Q: What surface does this nanobody cover on its target, a bacterial metallo-beta-lactamase domain-containing protein?

Target: MVEWSKAFGNIPIYIHEKDRDWVTRRDNSITFWQGKTHQLNRELTLINCGGHFAGGTVLHWGNGAEGKGILLSGDIIQVVADCRYVSFMYSYPNLIPMSAEQVDRIVEAVEPFAFDCIYSAFTHREVTQDAKEALHRSATRYKQAIEGEWSPAISPNSNH

Starting nanobody: QVQLQESGGGLVQAGGSLRLSCTASGRISINSIMGWFRQAPGKDREFVAAILLRSGSTDNAGSVKGRFTISRDNAKNTVYLQMNSLKPEDTAVYYCAALNVNLGGGLTLSDYWGQGTQVTVSS

Predicted structure:
């Protein structure tokens, strides 16, 4: 078993290589990584999902949720207020949505990993079971909405 | 910027119990994973237990499963390791560790380590 201490002992801040040009703080605590995934140890994997920054990253903890897996998604995959769906935003300050292609990229990036929970950036914004199914139905709803094809009358739960 | 302070180590007889505490000072994210590692003389540091502060989800090394329990008190920024049925082979310096996970605006990870507390289990 790769131990936490070997993966994290004096390990600097991890930043994806695609975001190198955004790094303003220069010190030896920053480690750049590249590729679609980077395994920190047997249990923790960084996943490049892209987004506003090309190196947008989520964290997968495979043993989390009693071995069913946990995704720590930050702003890349946001849990909405009802905690049954997630959503996506390219720029939160400017209220710019993601494209369908960007949403598909996020879903494809995390698909190989097992997870039952998604913890997004804010407390009380968690999907605590069946999170992969929630991601898939949310991506479908989101893409329909940005294409002008989604209607509340079609979704029996959207009129709560 | 985050500092970890262990306490609760000491000398205990085999079969006894001990509770370690680790308090984080500074800003630690609720999304952090905190845990315990141990190092016996002449051996590599090995994983003992970890907990996700946000949910309380835990992971334990097989060698301590059923005997050690990790828990947290988020109001006090403290994690605990309850060690029961102690054996002489549990003798080690126990280190608290935190993987600070910041999810706002993008993911960043930072690790922090305590100075260690000695646990000695006599036969």
């Amino acid at each position: 078993m790769v131990e936490w201490s070997k993966a994290f002992g004096n390990i600097p801040i991890y930043i994806h290589e695609k975001d190198r040009d955004w790094v303003t703080r220069r010190d030896n605590s920053i480690t750049f990584w590249q590729g679609k995934t980077h395994q920190l140890n047997r249990e923790l994997t960084l996943i490049n999902c892209g987004g506003h920054f090309a190196g947008g990253t989520v964290l997968h903890w495979g043993n989390g949720a009693e071995g069913k897996g946990i995704l720590l998604s930050g702003d890349i995959i946001q849990v909405v207020a009802d905690c049954r769906y997630v959503s996506f935003m390219y720029s939160y300050p400017n209220l710019i949505p993601m494209s369908a292609e960007q949403v598909d990229r996020i879903v494809e990036a995390v698909e190989p990993f097992a997870f039952d929970c998604i913890y997004s950036a804010f407390t009380h914004r968690e999907v605590t079971q069946d999170a992969k199914e929630a991601l898939h139905r949310s991506a479908t709803r989101y893409k329909q909405a940005i294409e002008g094809e989604w209607s509340p009358a079609i979704s029996p739960n959207s009129n709560h | 910027q985050v500092q970890l302070q262990e306490s609760g180590g000491g000398l205990v007889q085999a079969g006894g119990s001990l509770r370690l505490s680790c308090t984080a000072s500074g800003r630690i994210s609720i999304n952090s994973i905190m845990g315990w590692f141990r190092q016996a003389p002449g051996k590599d540091r090995e994983f003992v237990a970890a907990i996700l502060l946000r949910s309380g989800s835990t992971d334990n090394a097989g060698s301590v499963k059923g005997r050690f329990t990790i828990s947290r008190d988020n109001a006090k920024n403290t994690v605990y390791l309850q060690m029961n049925s102690l054996k002489p082979e549990d003798t080690a310096v126990y280190y608290c560790a935190a993987l600070n996970v910041n999810l706002g605006g993008g993911l960043t990870l930072s690790d922090y380590w305590g100075q260690g507390t000695q646990v000695t289990v006599s036969s």

A: A largely hydrophobic one, running from the target's helical Trp4 and Phe8 across strands bearing Leu59, Trp61 and Leu72 to a loop around Glu126. The binder's CDR2 and CDR3 loops make most of the contacts. Numbering is sequential along each chain, not an antibody scheme. All structures and binding changes here come from computation, not measurement.

Q: Take each step against the current lead, initially this nanobody. Is Arg54Trp with Asp59Gln likely to gain or lose affinity?

A: Likely to lose a great deal, and the variant has no reliable pose. In CDR2, Arg54 forms a salt bridge with target Glu126 and hydrogen bonds to the nearby backbone, while Asp59 bonds to target Asn63. Tryptophan cannot reproduce arginine's network, a plausible cause, though neither swap is isolated.

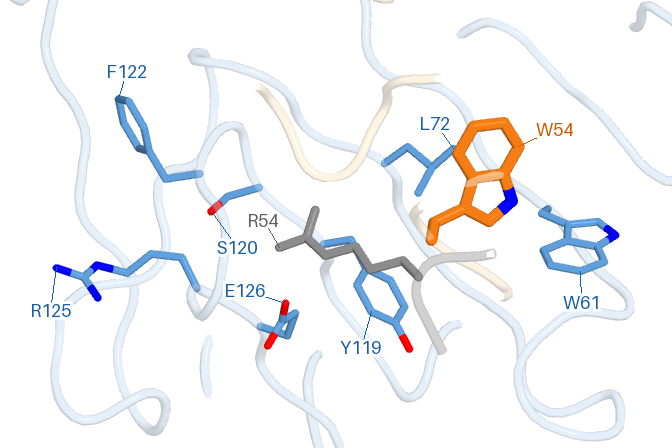
Arg54Trp, with the old side chain gray, the new one orange and target residues, including Tyr119 and Glu126, blue. These views use one predicted model apiece and draw its polar contacts as dashes; a bond that most other predictions lack is treated as absent in the text.

Q: If I introduce Ile33Tyr, does binding go down?

A: Yes, predicted binding drops sharply, with no trustworthy placement on the target. Ile33, in CDR1, rests against target Trp4 and Trp61. A broad, rigid ring may not fit beside those tryptophans.

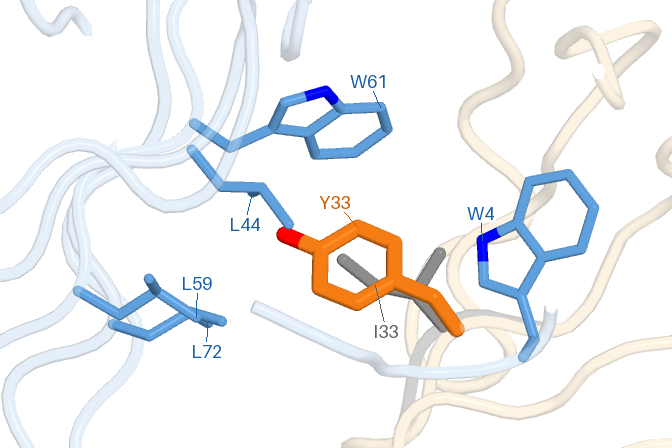
Ile33Tyr near target Trp4, Leu44 and Trp61.

Q: True or false: Leu99Tyr with Ser110Asn strengthens binding.

A: False; predicted binding is essentially unchanged. In CDR3, Leu99 lies against target Trp4 and Phe8, whereas tyrosine meets Leu44 and hydrogen-bonds to Asn41. Position 110 only grazes the target either way. Other contacts with Trp4 and Phe8 disappear, so gains and losses may cancel. Neither swap is kept.

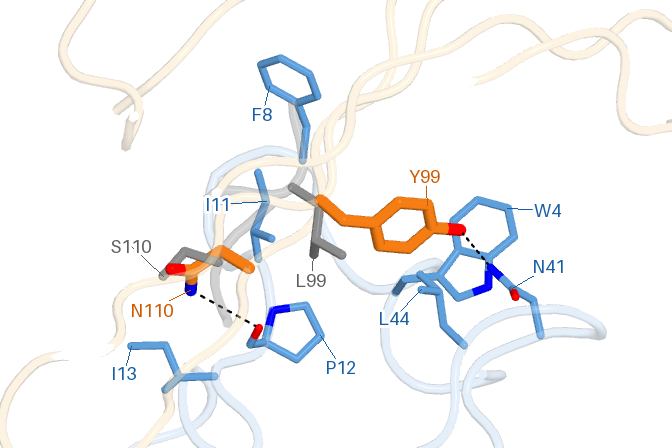
Leu99Tyr and Ser110Asn with target Trp4, Phe8, Ile13, Asn41 and Leu44.

Q: Does Asp111Val make this a better binder?

A: No, it is predicted to be no different. Valine keeps this CDR3 position's contact with target Phe8 and adds Pro12. Apparently the charge is dispensable and the extra hydrophobic contact worth little. Asp111 stays.

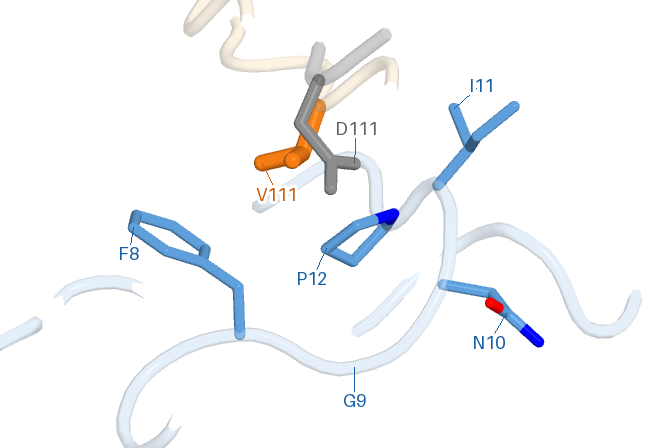
Asp111Val beside target Phe8 and Pro12.

Q: Is Ile33Met likely to gain or lose affinity?

A: Likely to gain, and it becomes the current lead. Methionine retains isoleucine's contacts with target Trp4 and Trp61 and reaches Leu44. Binder Leu52 and Ser57 also pick up target Ile70 and Trp61, respectively. A slender, flexible chain can probably thread into space that tyrosine cannot use.

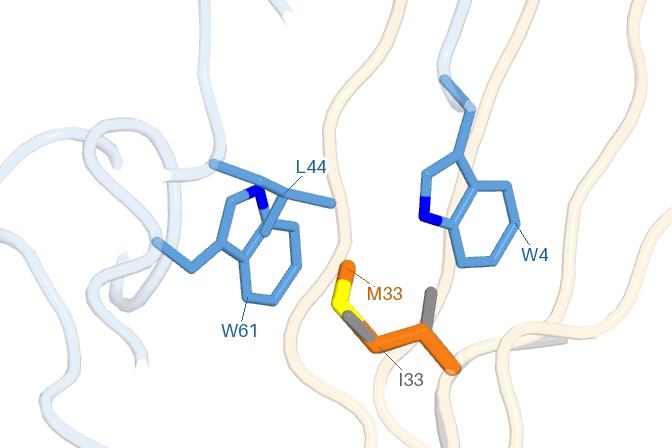
Ile33Met among target Trp4, Leu44 and Trp61.

Q: If I introduce Leu109Asp, does binding go down?

A: Yes, the prediction falls steeply and yields no dependable pose. Leu109, in CDR3, makes a backbone hydrogen bond with target Tyr14 and nestles against Tyr14 and Leu46. Burying a carboxylate there would cost its hydration with little in return.

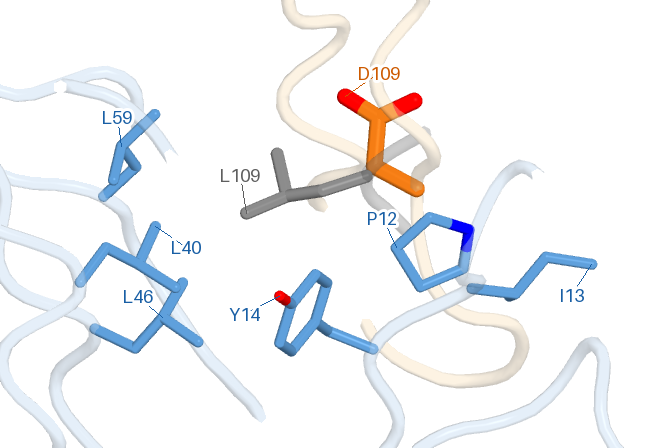
Leu109Asp, laid onto the earlier design's pose, near target Tyr14, Leu40 and Leu46.

Q: True or false: Val101Ile with Gly106Pro strengthens binding.

A: True, predicted binding improves, and both CDR3 swaps join the current lead. Isoleucine keeps valine's contact with target Leu59. Gly106 only brushes target Asp75, while proline settles against Phe53. Added hydrophobic surface and a stiffer loop could both help, but the credit cannot be divided.

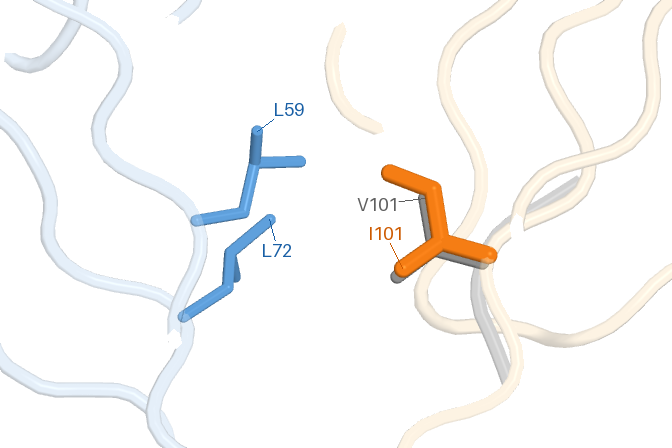
Val101Ile beside target Leu59 and Leu72.

Q: Does Leu109Ile make this a better binder?

A: No, it is expected to bind about equally. Leucine's backbone bond to target Tyr14 and its contacts with Leu40 and Leu46 give way to packing against Leu59, while binder Ile101 gains target Leu72. An aliphatic residue of the same size seems able to compensate. Leu109 stays.

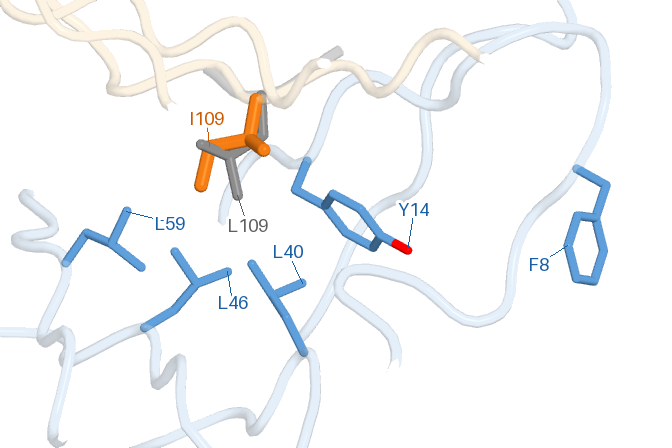
Leu109Ile with target Tyr14, Leu40, Leu46 and Leu59.

Q: Is Leu103Tyr likely to gain or lose affinity?

A: Likely to lose. Leu103, in CDR3, fits against target Leu72, Gly74 and Ala121. Tyrosine hydrogen-bonds to the Leu72 backbone and touches Ser73 and Gly74, but gives up Ala121, and binder Leu107 loses target Val58. The new bond apparently does not repay the disturbed packing.

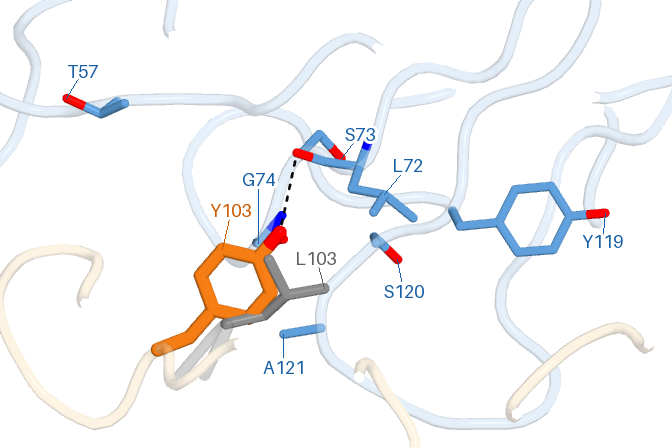
Leu103Tyr near target Leu72, Ser73, Gly74 and Ala121.

Q: If I introduce Leu99Arg, does binding go down?

A: Yes, it is predicted to drop a long way. The side chain leaves target Trp4 for Leu44, and binder Leu52 and Leu103 lose contacts too. Tyrosine makes a similar move in the earlier pair without a net loss, so the likelier problem is an unpartnered charge in hydrophobic surroundings.

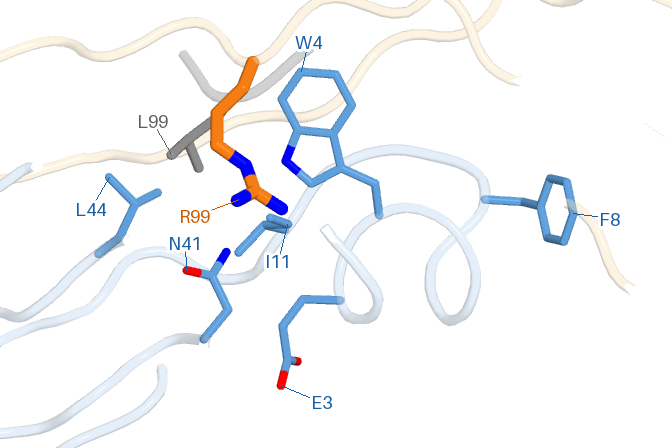
Leu99Arg with target Trp4, Phe8 and Leu44.

Q: True or false: Met34Phe with Asp59Tyr strengthens binding.

A: False; modelled binding gets weaker. Met34, in CDR1, only skims target Trp4, and phenylalanine makes no lasting contact. Tyr59 leans on target Glu43 and Asn63 but lacks aspartate's hydrogen bond to Asn63. That loss may matter, or phenylalanine may disturb the nanobody's own packing; the pair leaves this open.

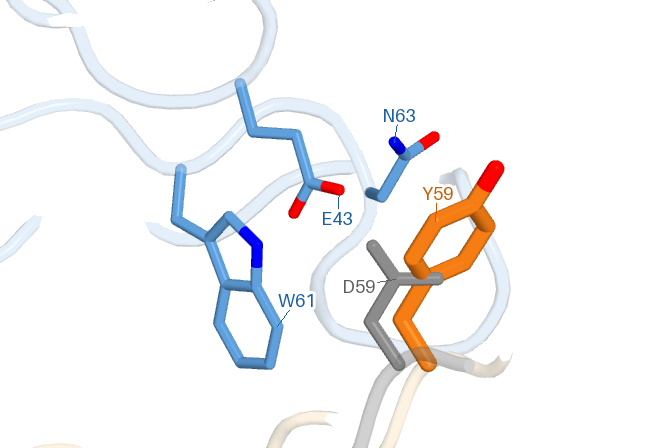
Asp59Tyr beside target Glu43 and Asn63.

Q: Does Ala50Ile make this a better binder?

A: Yes, by prediction it does, and it joins the current lead. Ala50, in CDR2, touches only target Trp4; isoleucine spans Trp4 and Trp61, probably filling spare room between them. Binder Met33 and Trp113 let go of Trp4, while Met33 meets target Leu44 and binder Pro106 reaches target Trp22.

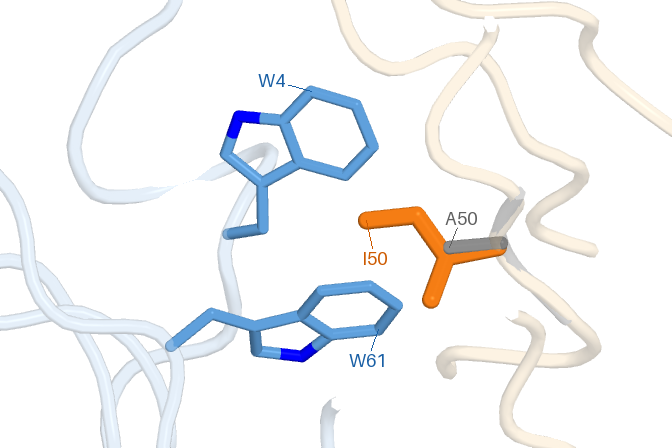
Ala50Ile against target Trp4 and Trp61.

Q: Is Thr108Arg likely to gain or lose affinity?

A: Likely neither; affinity probably holds. Like threonine, arginine at this CDR3 position lies along target Ile13 and Ile15, presumably with its charged tip in solvent. Binder Leu109 gains a backbone bond to Ile13, but binder Met33 and Leu107 shed contacts. Thr108 stays.

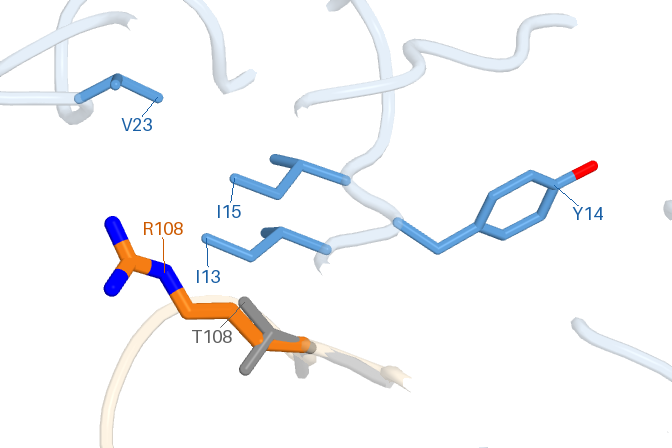
Thr108Arg alongside target Ile13 and Ile15.

Q: If I introduce Gly105Trp, does binding go down?

A: Yes, predicted binding drops. The backbone of Gly105, in CDR3, hydrogen-bonds to target Asp75. Tryptophan trades that for a bond to Asp19 and packing on Asp19, Trp22 and Phe53, while binder Pro106 loses Trp22 and Leu103 loses target Ala121. The large ring may be displacing a loop that already fits.

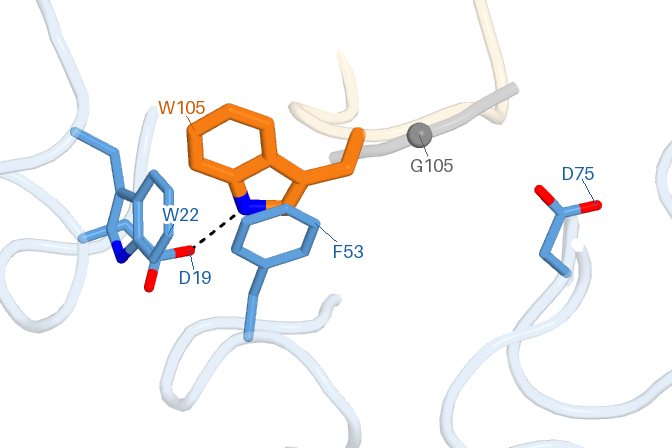
Gly105Trp with target Asp19, Trp22, Phe53 and Asp75.

Q: True or false: Leu109Ile strengthens binding now that the current lead has Ile50.

A: False; predicted binding is again essentially unchanged. Isoleucine exchanges target Leu46 and the Tyr14 backbone bond for Leu59, and binder Thr108 loses target Ile15. That backbone bond seems not to be essential. Leucine remains.

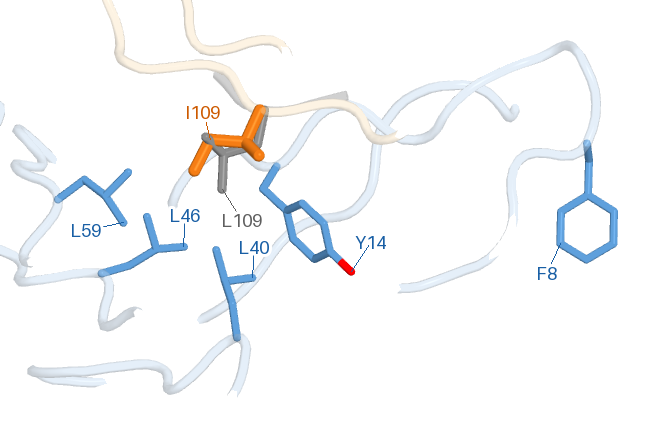
Leu109Ile near target Tyr14, Leu46 and Leu59.

Q: Does Leu103Ala with Leu109Tyr make this a better binder?

A: No, a far worse one in the prediction. Alanine loses leucine's hold on target Leu72, Gly74 and Ala121. Tyr109 keeps the Tyr14 bond and Leu46 contact, adding packing on Thr57 and Leu59 and a bond to the Thr57 backbone. Binder Ile50, Ile101 and Gly105 each lose an interaction. A cavity at 103, crowding at 109, or both could be responsible.

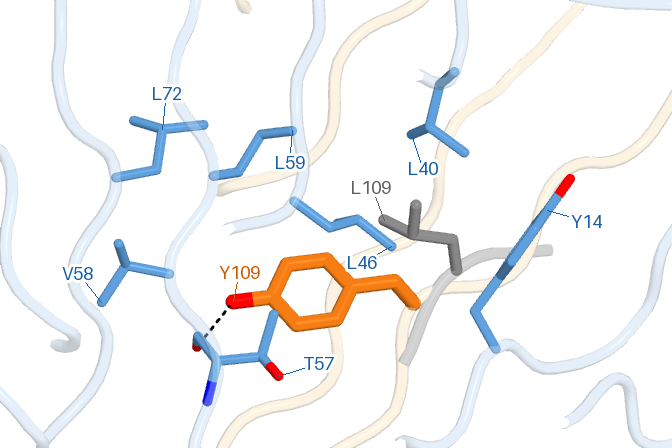
Leu109Tyr among target Tyr14, Leu46, Thr57 and Leu59.

Q: Is Leu109Trp likely to gain or lose affinity?

A: Likely to lose. Tryptophan keeps leucine's backbone bond to target Tyr14 and its Leu46 contact, and adds packing on target Tyr14, Trp33 and Leu40. Yet binder Ile101 and Leu107 come off target Leu59, and binder Pro106 off target Trp22. Its bulk seems to pry neighboring CDR3 residues away.

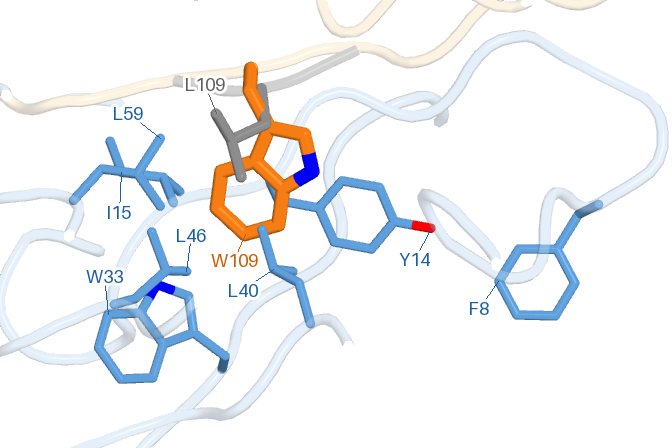
Leu109Trp with target Tyr14, Trp33, Leu40 and Leu46.

Q: Which design comes out best overall?

A: The one carrying Ile33Met, Ala50Ile, Val101Ile and Gly106Pro. It has a confidently modelled interface and is predicted to bind far better than the start.

Final nanobody: QVQLQESGGGLVQAGGSLRLSCTASGRISINSMMGWFRQAPGKDREFVAIILLRSGSTDNAGSVKGRFTISRDNAKNTVYLQMNSLKPEDTAVYYCAALNINLGGPLTLSDYWGQGTQVTVSS

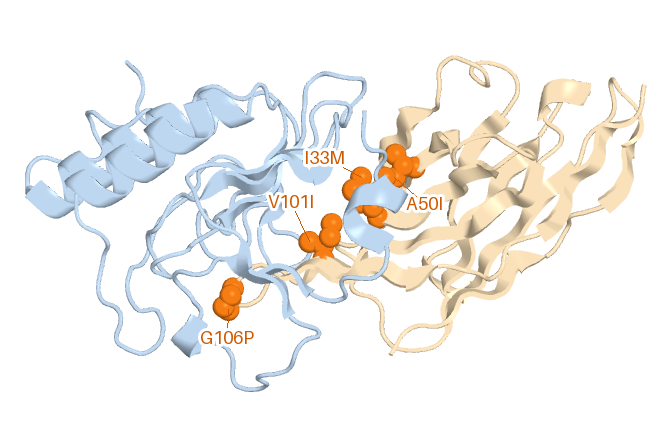
The final complex, with the target pale blue, the binder pale orange and side chains that differ from the start as orange spheres.

Q: What does this target want from a binder?

A: The predictions favor closely fitted, mostly aliphatic side chains. Around target Trp4 and Trp61, that means flexible methionine at binder position 33 and isoleucine at 50. In CDR3, they favor Leu103 against target Leu72 and Ala121, leucine or isoleucine at 109, an uncharged residue at 99, and glycine at 105. Ile101 and Pro106, against target Leu59 and Phe53 respectively, are supported as a pair.

The binder's Arg54 and Asp59, bonded to target Glu126 and Asn63, look worth keeping, though neither is changed alone. Binder positions 108, 110 and 111 appear more forgiving.

The predictions disfavor arginine at 99, aspartate at 109, and the large aromatics tried at 33, 103, 105 and 109. On this surface, a side chain's extra contacts seem to count for little when they cost its neighbors their fit.